# Minibinder variants against a bacterial Roadblock/LAMTOR2 domain-containing protein

Target, a bacterial Roadblock/LAMTOR2 domain-containing protein: MVEGKPAQIVEVLRQLKQENPDVEALSVVSLDGLPIASLLPPDAEEDRVAAMSAAILALGERALDELKKGTLEQAYVKGEFGYVITTGIKNLAALMVVTNREAKLGMVMLTIKKGVEELSKLI

Starting binder: MSERDRRDAAELAKIFRKLLSKIINGEPADDEELVNQVVAFGVSPADARRIVRQARAHGQLLKEMGPGAELLKELLAGKLARAVMRLKQ

Folding the sequences together gives this model.
């Protein structure tokens, strides 16, 4: 159980956001869609972000299963004004990162890699 | 997973499909009753409230997406059922 670690998880998220200013939001959700921790702008709701993450995971997982492509590692959604990237953390949770369009994708992927490594120790 | 666990997961999926359908259709649902049902499967009241709150968020998302989201409703009901099974004692 990770009940006693939400503050540590939030601190990891805070450090990731500070290191990459183009990151606008971060959320950690269980693979079954329950929010664990987040850093969201004031106009975003944690439960709604978790629902959107769960939907992305569900459809991505189903597509990979039907097309025989294995376990979901990452879902990449590119929009006109930014990215929403959801990356698995072990077989337990996922990290959702929301960025603006100015983000350098290579730097975002490094931020995600660091986040997944550190969060793996806490989950 | 044991045979009882498979039966419980299937029953929970049906419960959440019914809840999600009610939310999509704008029908009232009694959250306290649903929390009690989830607790009966062996989940703490706090975890049951987390799951029911999340089920409501799933339902609202599905309602906003409109008709044609039947596959996603099935998948999200399944995820809610798995959350209960993961959190039960």
């Amino acid at each position: 159980m990770v009940e006693g670690k939400p503050a540590q998880i939030v601190e990891v998220l805070r450090q990731l956001k500070q290191e990459n200013p183009d990151v606008e939001a971060l959320s950690v959700v269980s693979l079954d869609g329950l929010p664990i921790a987040s850093l969201l702008p004031p106009d975003a709701e944690e439960d709604r972000v978790a629902a959107m993450s769960a939907a992305i995971l569900a459809l991505g997982e189903r597509a990979l299963d039907e097309l025989k492509k294995g376990t979901l590692e990452q879902a990449y959604v590119k929009g006109e004004f930014g990215y929403v990237i959801t990356t698995g953390i072990k077989n337990l949770a996922a990290l959702m990162v929301v960025t603006n369009r100015e983000a350098k994708l290579g730097m975002v992927m490094l931020t995600i890699k660091k986040g997944v490594e550190e969060l793996s120790k806490l989950i | 997973m044991s045979e009882r666990d498979r039966r419980d997961a299937a029953e929970l999926a049906k419960i959440f499909r019914k809840l999600l359908s009610k939310i999509i259709n704008g029908e009232p649902a009694d959250d306290e009753e649903l929390v009690n049902q989830v607790v009966a499967f062996g989940v703490s009241p706090a975890d049951a409230r987390r799951i029911v709150r999340q089920a409501r968020a799933h339902g609202q998302l599905l309602k906003e997406m409109g008709p044609g989201a039947e596959l996603l409703k099935e998948l999200l009901a399944g995820k809610l059922a798995r959350a209960v099974m993961r959190l039960k004692q």

All structures and binding effects here were computed rather than measured, and may be mistaken.

## Phenylalanine in place of Gln54

With phenylalanine in place of Gln54, the binder was predicted to bind far worse. On helix 3, the glutamine had rested against target Leu34 and Pro35 and hydrogen-bonded to the backbone of target Asp47. Phenylalanine cannot form that bond, which may explain why no reliable binding pose emerged.

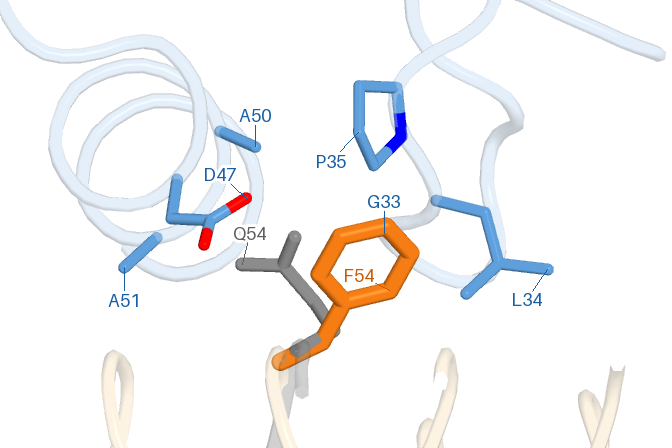
Phenylalanine (orange) in place of Gln54 (gray), with target residues including Leu34, Pro35 and Asp47 in blue. Each close-up shows one of several predicted models, with close polar atoms joined by dashes; the text goes by what most predictions agree on, which may be fewer bonds.

## Phenylalanine in place of Arg50, histidine in place of Ala83

Phenylalanine in place of Arg50 and histidine in place of Ala83 made predicted binding much worse. Arg50 had only grazed target Leu34 and Pro35, while Ala83, on helix 4, sat against target Asp32 and Leu34. The complex could not be modelled confidently. Histidine may have crowded the alanine's site, but neither mutation was tested alone.

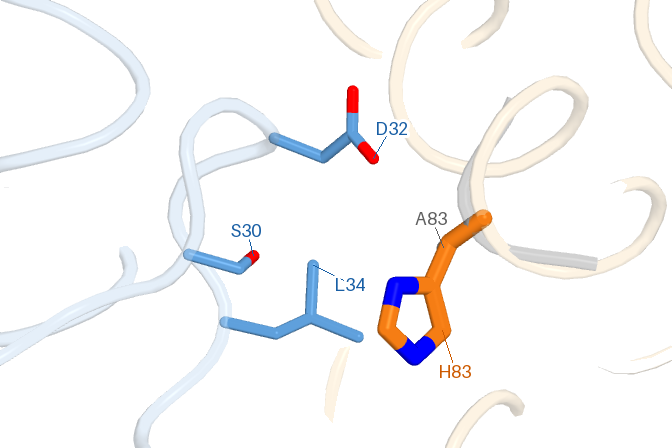
Histidine in place of Ala83, beside target Ser30, Asp32 and Leu34.

## Alanine in place of Leu12

The variant with alanine in place of Leu12 was predicted to bind better and became the working design. Neither residue at this helix 1 position touched the target consistently, so the contacts did not explain the gain.

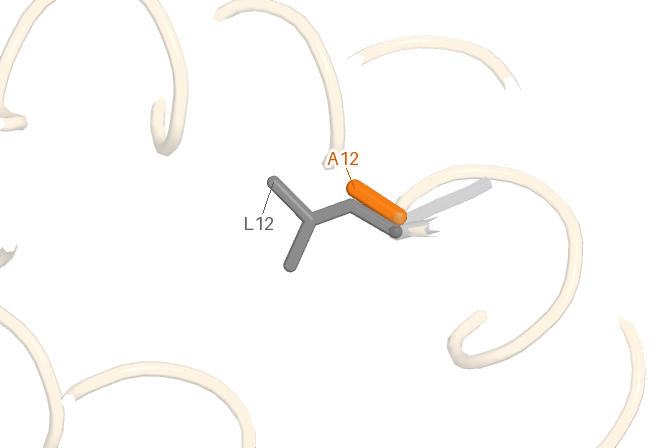
Alanine in place of Leu12, with no target residue nearby.

## Methionine in place of Leu71

Methionine in place of Leu71 left predicted binding about the same and was not kept. Both hydrophobic side chains only brushed target Leu59 and Arg62 from helix 4.

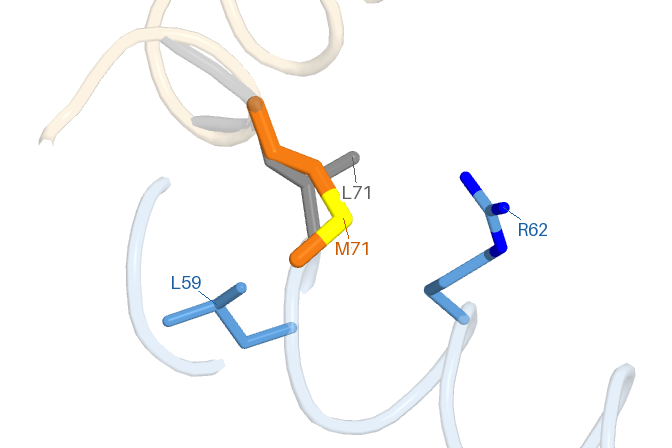
Methionine in place of Leu71, near target Leu59 and Arg62.

## Glutamine in place of Leu87

A binder with glutamine in place of Leu87 was predicted to bind far worse. It had no dependable pose, although the leucine had scarcely reached target Leu34. So slight a contact hardly explained the loss; perhaps the leucine helped hold helix 4 in position.

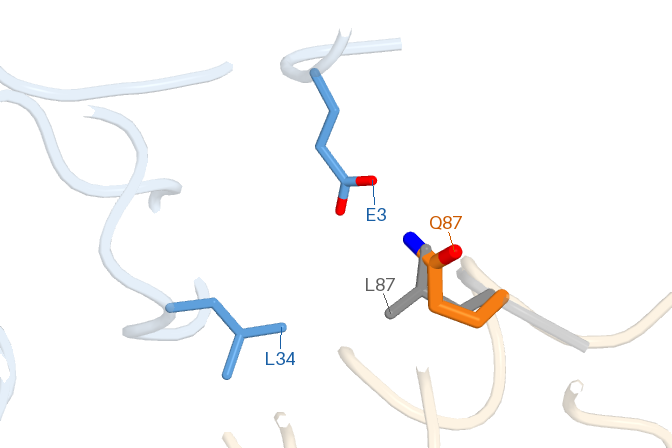
Glutamine in place of Leu87, overlaid on the earlier design's pose near target Glu3 and Leu34.

## Aspartate in place of Lys22

Aspartate in place of Lys22 made little difference to predicted binding and was set aside. The charge reversal lay on helix 1, where neither residue made lasting contact with the target.

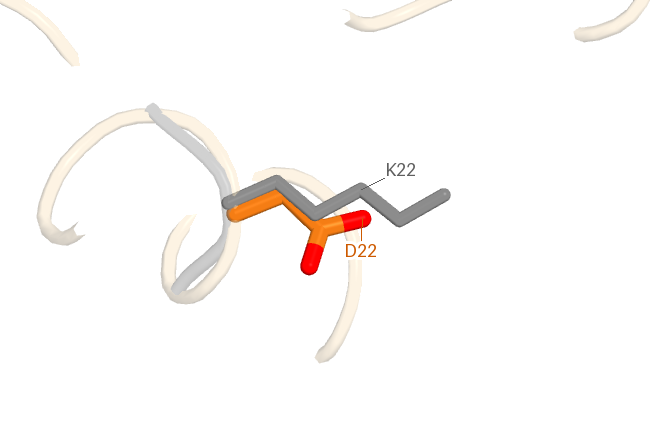
Aspartate in place of Lys22, with no target residue in range.

## Tyrosine in place of Gln54

With tyrosine in place of Gln54, the design was predicted to bind much worse. The ring lay against target Leu34, Pro35 and Asp47 but lacked glutamine's backbone hydrogen bond. Binder Arg50 lost a salt bridge to target Glu3 and binder Ile51 left target Leu34, although binder Leu75 gained contact with target Arg62. The bulky ring seemed to disturb its neighbours.

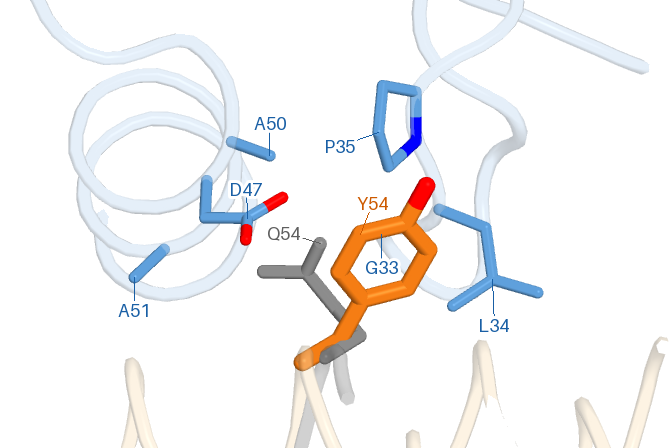
Tyrosine in place of Gln54, beside target Leu34, Pro35 and Asp47.

## Arginine in place of Leu76

Predicted binding fell sharply with arginine in place of Leu76. The leucine, on helix 4, had met target Ala54, and the variant could not be placed with confidence. A long, charged side chain probably suited that nonpolar spot poorly.

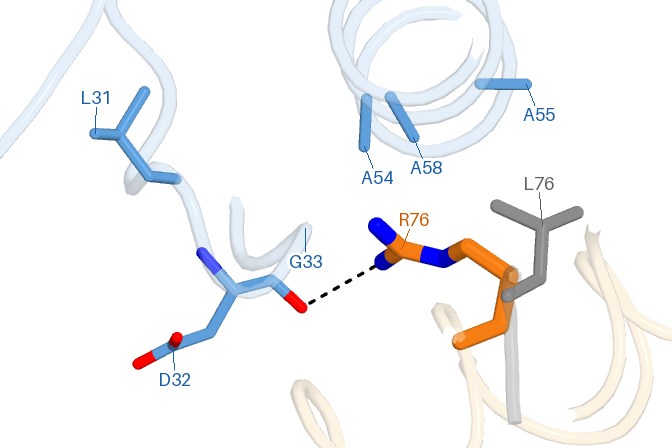
Arginine in place of Leu76, near target Ala54, Ala55 and Ala58.

## Methionine in place of Gln54, aspartate in place of Glu64

A variant combining methionine in place of Gln54 with aspartate in place of Glu64 was predicted to bind worse. Aspartate preserved the salt bridge to target Arg48. Methionine touched target Leu34, Pro35, Asp47, Ala50 and Ala51, but the backbone hydrogen bond disappeared, as did binder Ile51's contact with target Leu34. Wider packing apparently could not replace the bond, though the aspartate may also have contributed.

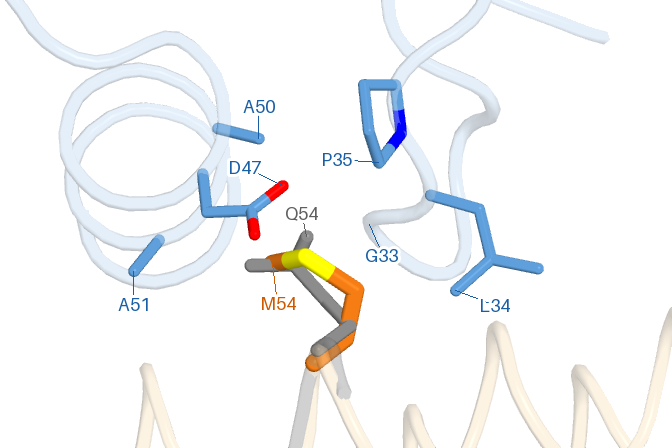
Methionine in place of Gln54, among target Leu34, Pro35, Asp47, Ala50 and Ala51.

## Phenylalanine in place of Leu61

Given phenylalanine in place of Leu61, the binder was predicted to bind worse. The helix 3 ring kept leucine's contacts with target Ala51 and Met52 and added target Ala55. No lost contact explained the decline, but a rigid ring may have fitted this helical surface less well.

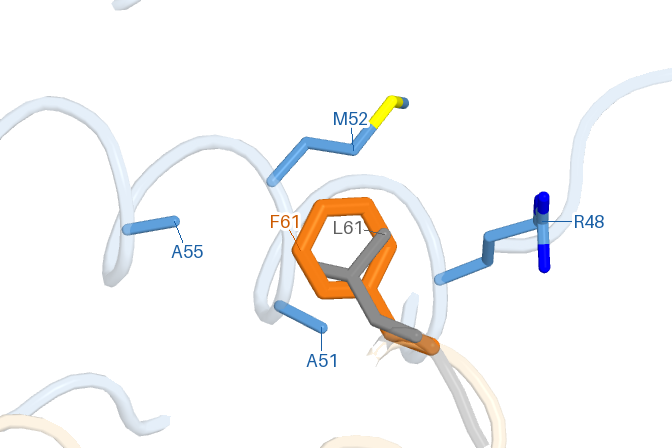
Phenylalanine in place of Leu61, facing target Ala51, Met52 and Ala55.

## Glutamate in place of Asp31

Predicted binding was essentially unchanged by glutamate in place of Asp31, and the mutation was dropped. It preserved the charge at a helix 2 position that had no persistent target contact before or after.

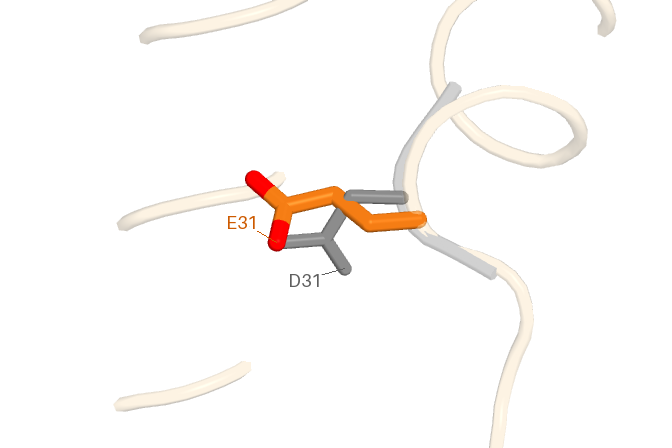
Glutamate in place of Asp31, with no target residue close by.

## Asparagine in place of Asp47, phenylalanine in place of His58

With asparagine in place of its own Asp47 and phenylalanine in place of His58, the binder was predicted to bind better. Both helix 3 mutations joined Ala12 in the working design. Asparagine removed a negative charge near target Glu3, plausibly easing repulsion. Histidine had contacted target Ala51, whereas phenylalanine also covered target Gly33 and Ala54, small residues that leave room for a ring. Binder Gln54 gained a hydrogen bond to the backbone of target Gly33. Either mutation, or both, could have produced the gain.

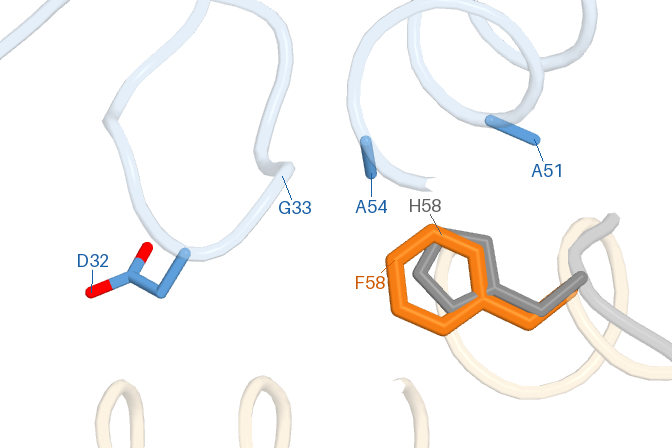
Phenylalanine in place of His58, beside target Gly33, Ala51 and Ala54.

## Threonine in place of Ala69

Threonine in place of Ala69 gave a design that was predicted to bind better, and it was carried forward. This loop position engaged no target residue consistently in either form, leaving the improvement unexplained.

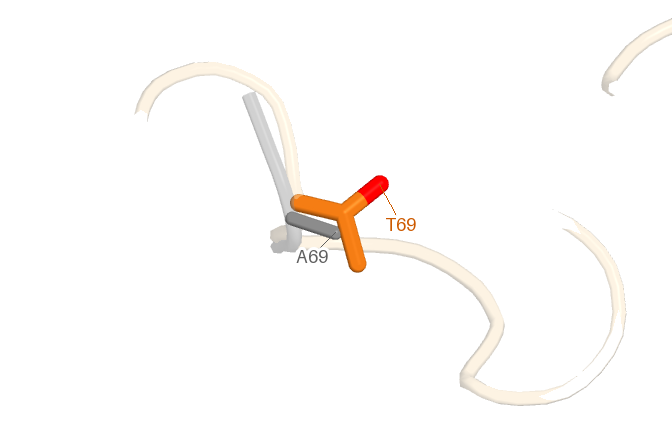
Threonine in place of Ala69, with no target residue near enough to show.

## Glutamate in place of Arg53 and Leu87

The variant with glutamate in place of both Arg53 and Leu87 was predicted to bind far worse. Arg53's packing and salt bridge with target Asp47 vanished, along with Leu87's light touch on target Leu34. A new salt bridge from binder Arg82 to target Asp32 did not compensate. Repulsion from target Asp47 was a plausible cause, but glutamine alone at binder position 87 had also been damaging, so either mutation could have been responsible.

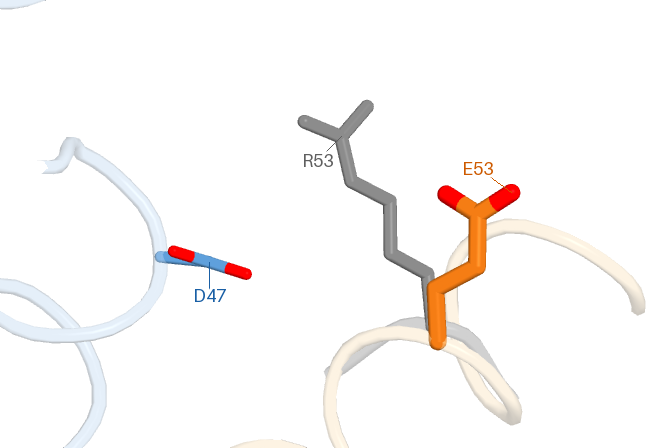
Glutamate in place of Arg53, near target Asp47.

## Methionine in place of Ala57

With methionine in place of Ala57, the binder was predicted to bind about as well, so alanine stayed. The longer helix 3 side chain extended its contacts from target Asp47 to Arg48 and Ala51, and binder Arg50 gained a salt bridge to target Glu3. The added contacts brought no evident benefit.

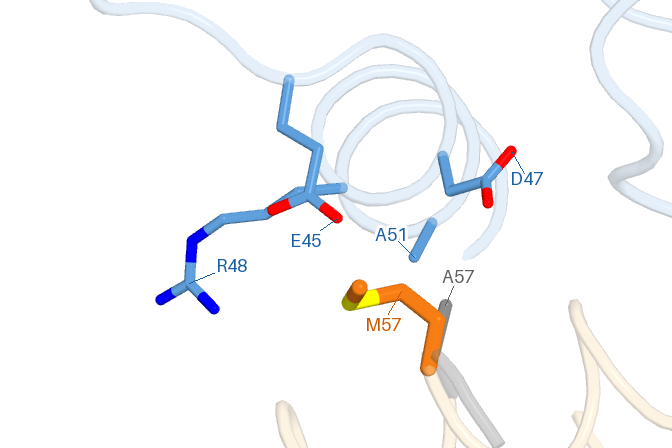
Methionine in place of Ala57, alongside target Asp47, Arg48 and Ala51.

## Aspartate in place of Phe58

Aspartate in place of Phe58 worsened predicted binding. Where the ring had covered target Gly33, Ala51 and Ala54, aspartate only skimmed Ala51, and binder Gln54 lost its bond to target Gly33. This suggested that the ring both filled a nonpolar patch and supported the neighbouring glutamine.

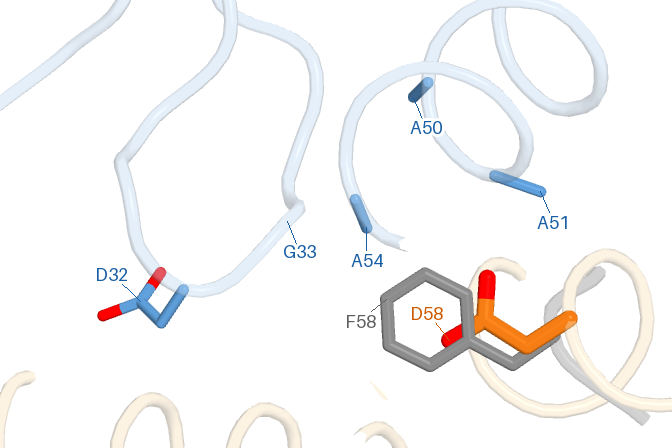
Aspartate in place of Phe58, near target Gly33, Ala51 and Ala54.

## Lysine in place of Arg53, methionine in place of Leu61

Together, lysine in place of Arg53 and methionine in place of Leu61 had no clear effect on predicted binding, and neither was retained. Lysine maintained the packing and salt bridge with target Asp47, against which binder Gln54 now also packed. Methionine added target Ala55 to leucine's contacts, as phenylalanine had, but its flexibility may have made it easier to accommodate.

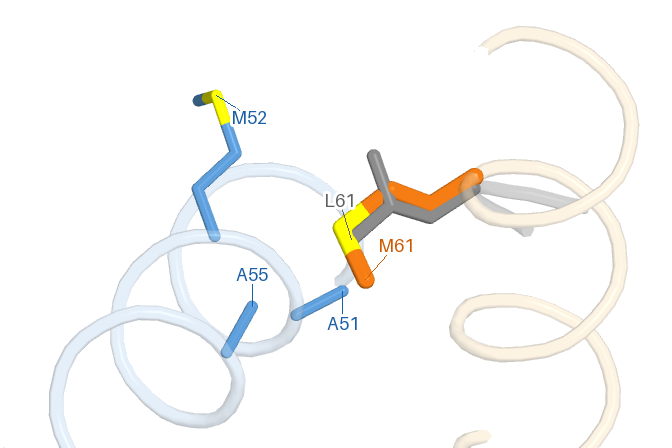
Methionine in place of Leu61, facing target Ala51, Met52 and Ala55.

## Asparagine in place of Gln54

The design with asparagine in place of Gln54 was predicted to bind worse. The shorter amide still bonded to target Gly33 and touched Leu34, but lost the bond to target Asp47 and the packing against Gly33 and Pro35. Binder Phe58 also left target Gly33, while binder Arg50 gained a hydrogen bond to the backbone of target Pro35. Glutamine's extra length seemed necessary to span both backbone sites.

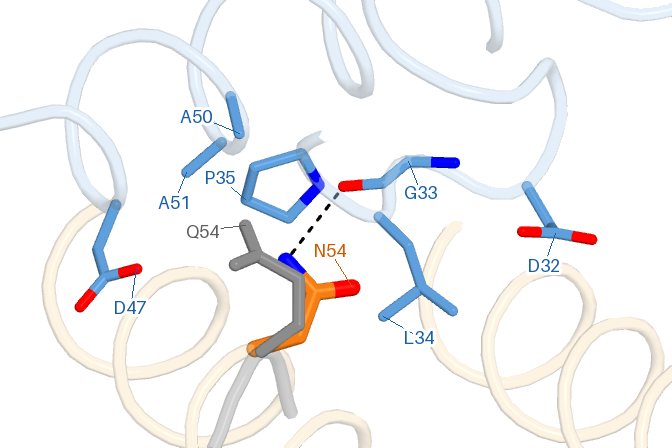
Asparagine in place of Gln54, among target Gly33, Leu34, Pro35 and Asp47.

## The design with Ala12, Asn47, Phe58 and Thr69

The best design overall carried alanine in place of Leu12, asparagine in place of Asp47, phenylalanine in place of His58 and threonine in place of Ala69. It was predicted to bind far better than the starting binder, with a confidently modelled interface.

Final sequence: MSERDRRDAAEAAKIFRKLLSKIINGEPADDEELVNQVVAFGVSPANARRIVRQARAFGQLLKEMGPGTELLKELLAGKLARAVMRLKQ

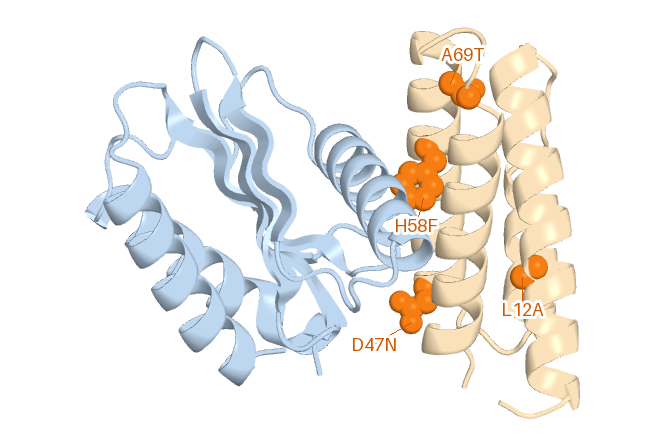
The whole final complex, with the target pale blue, the binder pale orange and the mutated side chains as orange spheres.

## What the predictions favored

Binder helices 3 and 4 carried the modelled interface. The predictions favored glutamine at binder position 54, bridging the backbones of target Gly33 and Asp47, with phenylalanine beside it at 58. Binder Leu61, Leu72, Leu75 and Leu76 supplied aliphatic side chains for the target's alanine-rich helical face, and binder Ile51 met target Leu34.

Complementary charges surrounded this core. Binder Arg53, Glu64, Lys79 and Arg86 paired with target Asp47, Arg48, Glu61 and Asp32, respectively, although Lys79 and Arg86 were never varied. Paired mutations suggested keeping binder position 53 positive, 47 neutral and 83 small. Away from the interface, Ala12 and Thr69 were favored for unclear reasons.

In the binder, the predictions argued against aromatic or shorter replacements for Gln54, a ring at 61, charged residues such as aspartate at 58 or arginine at 76, and polar replacements for Leu87. Extra contacts alone did not reliably improve predicted binding.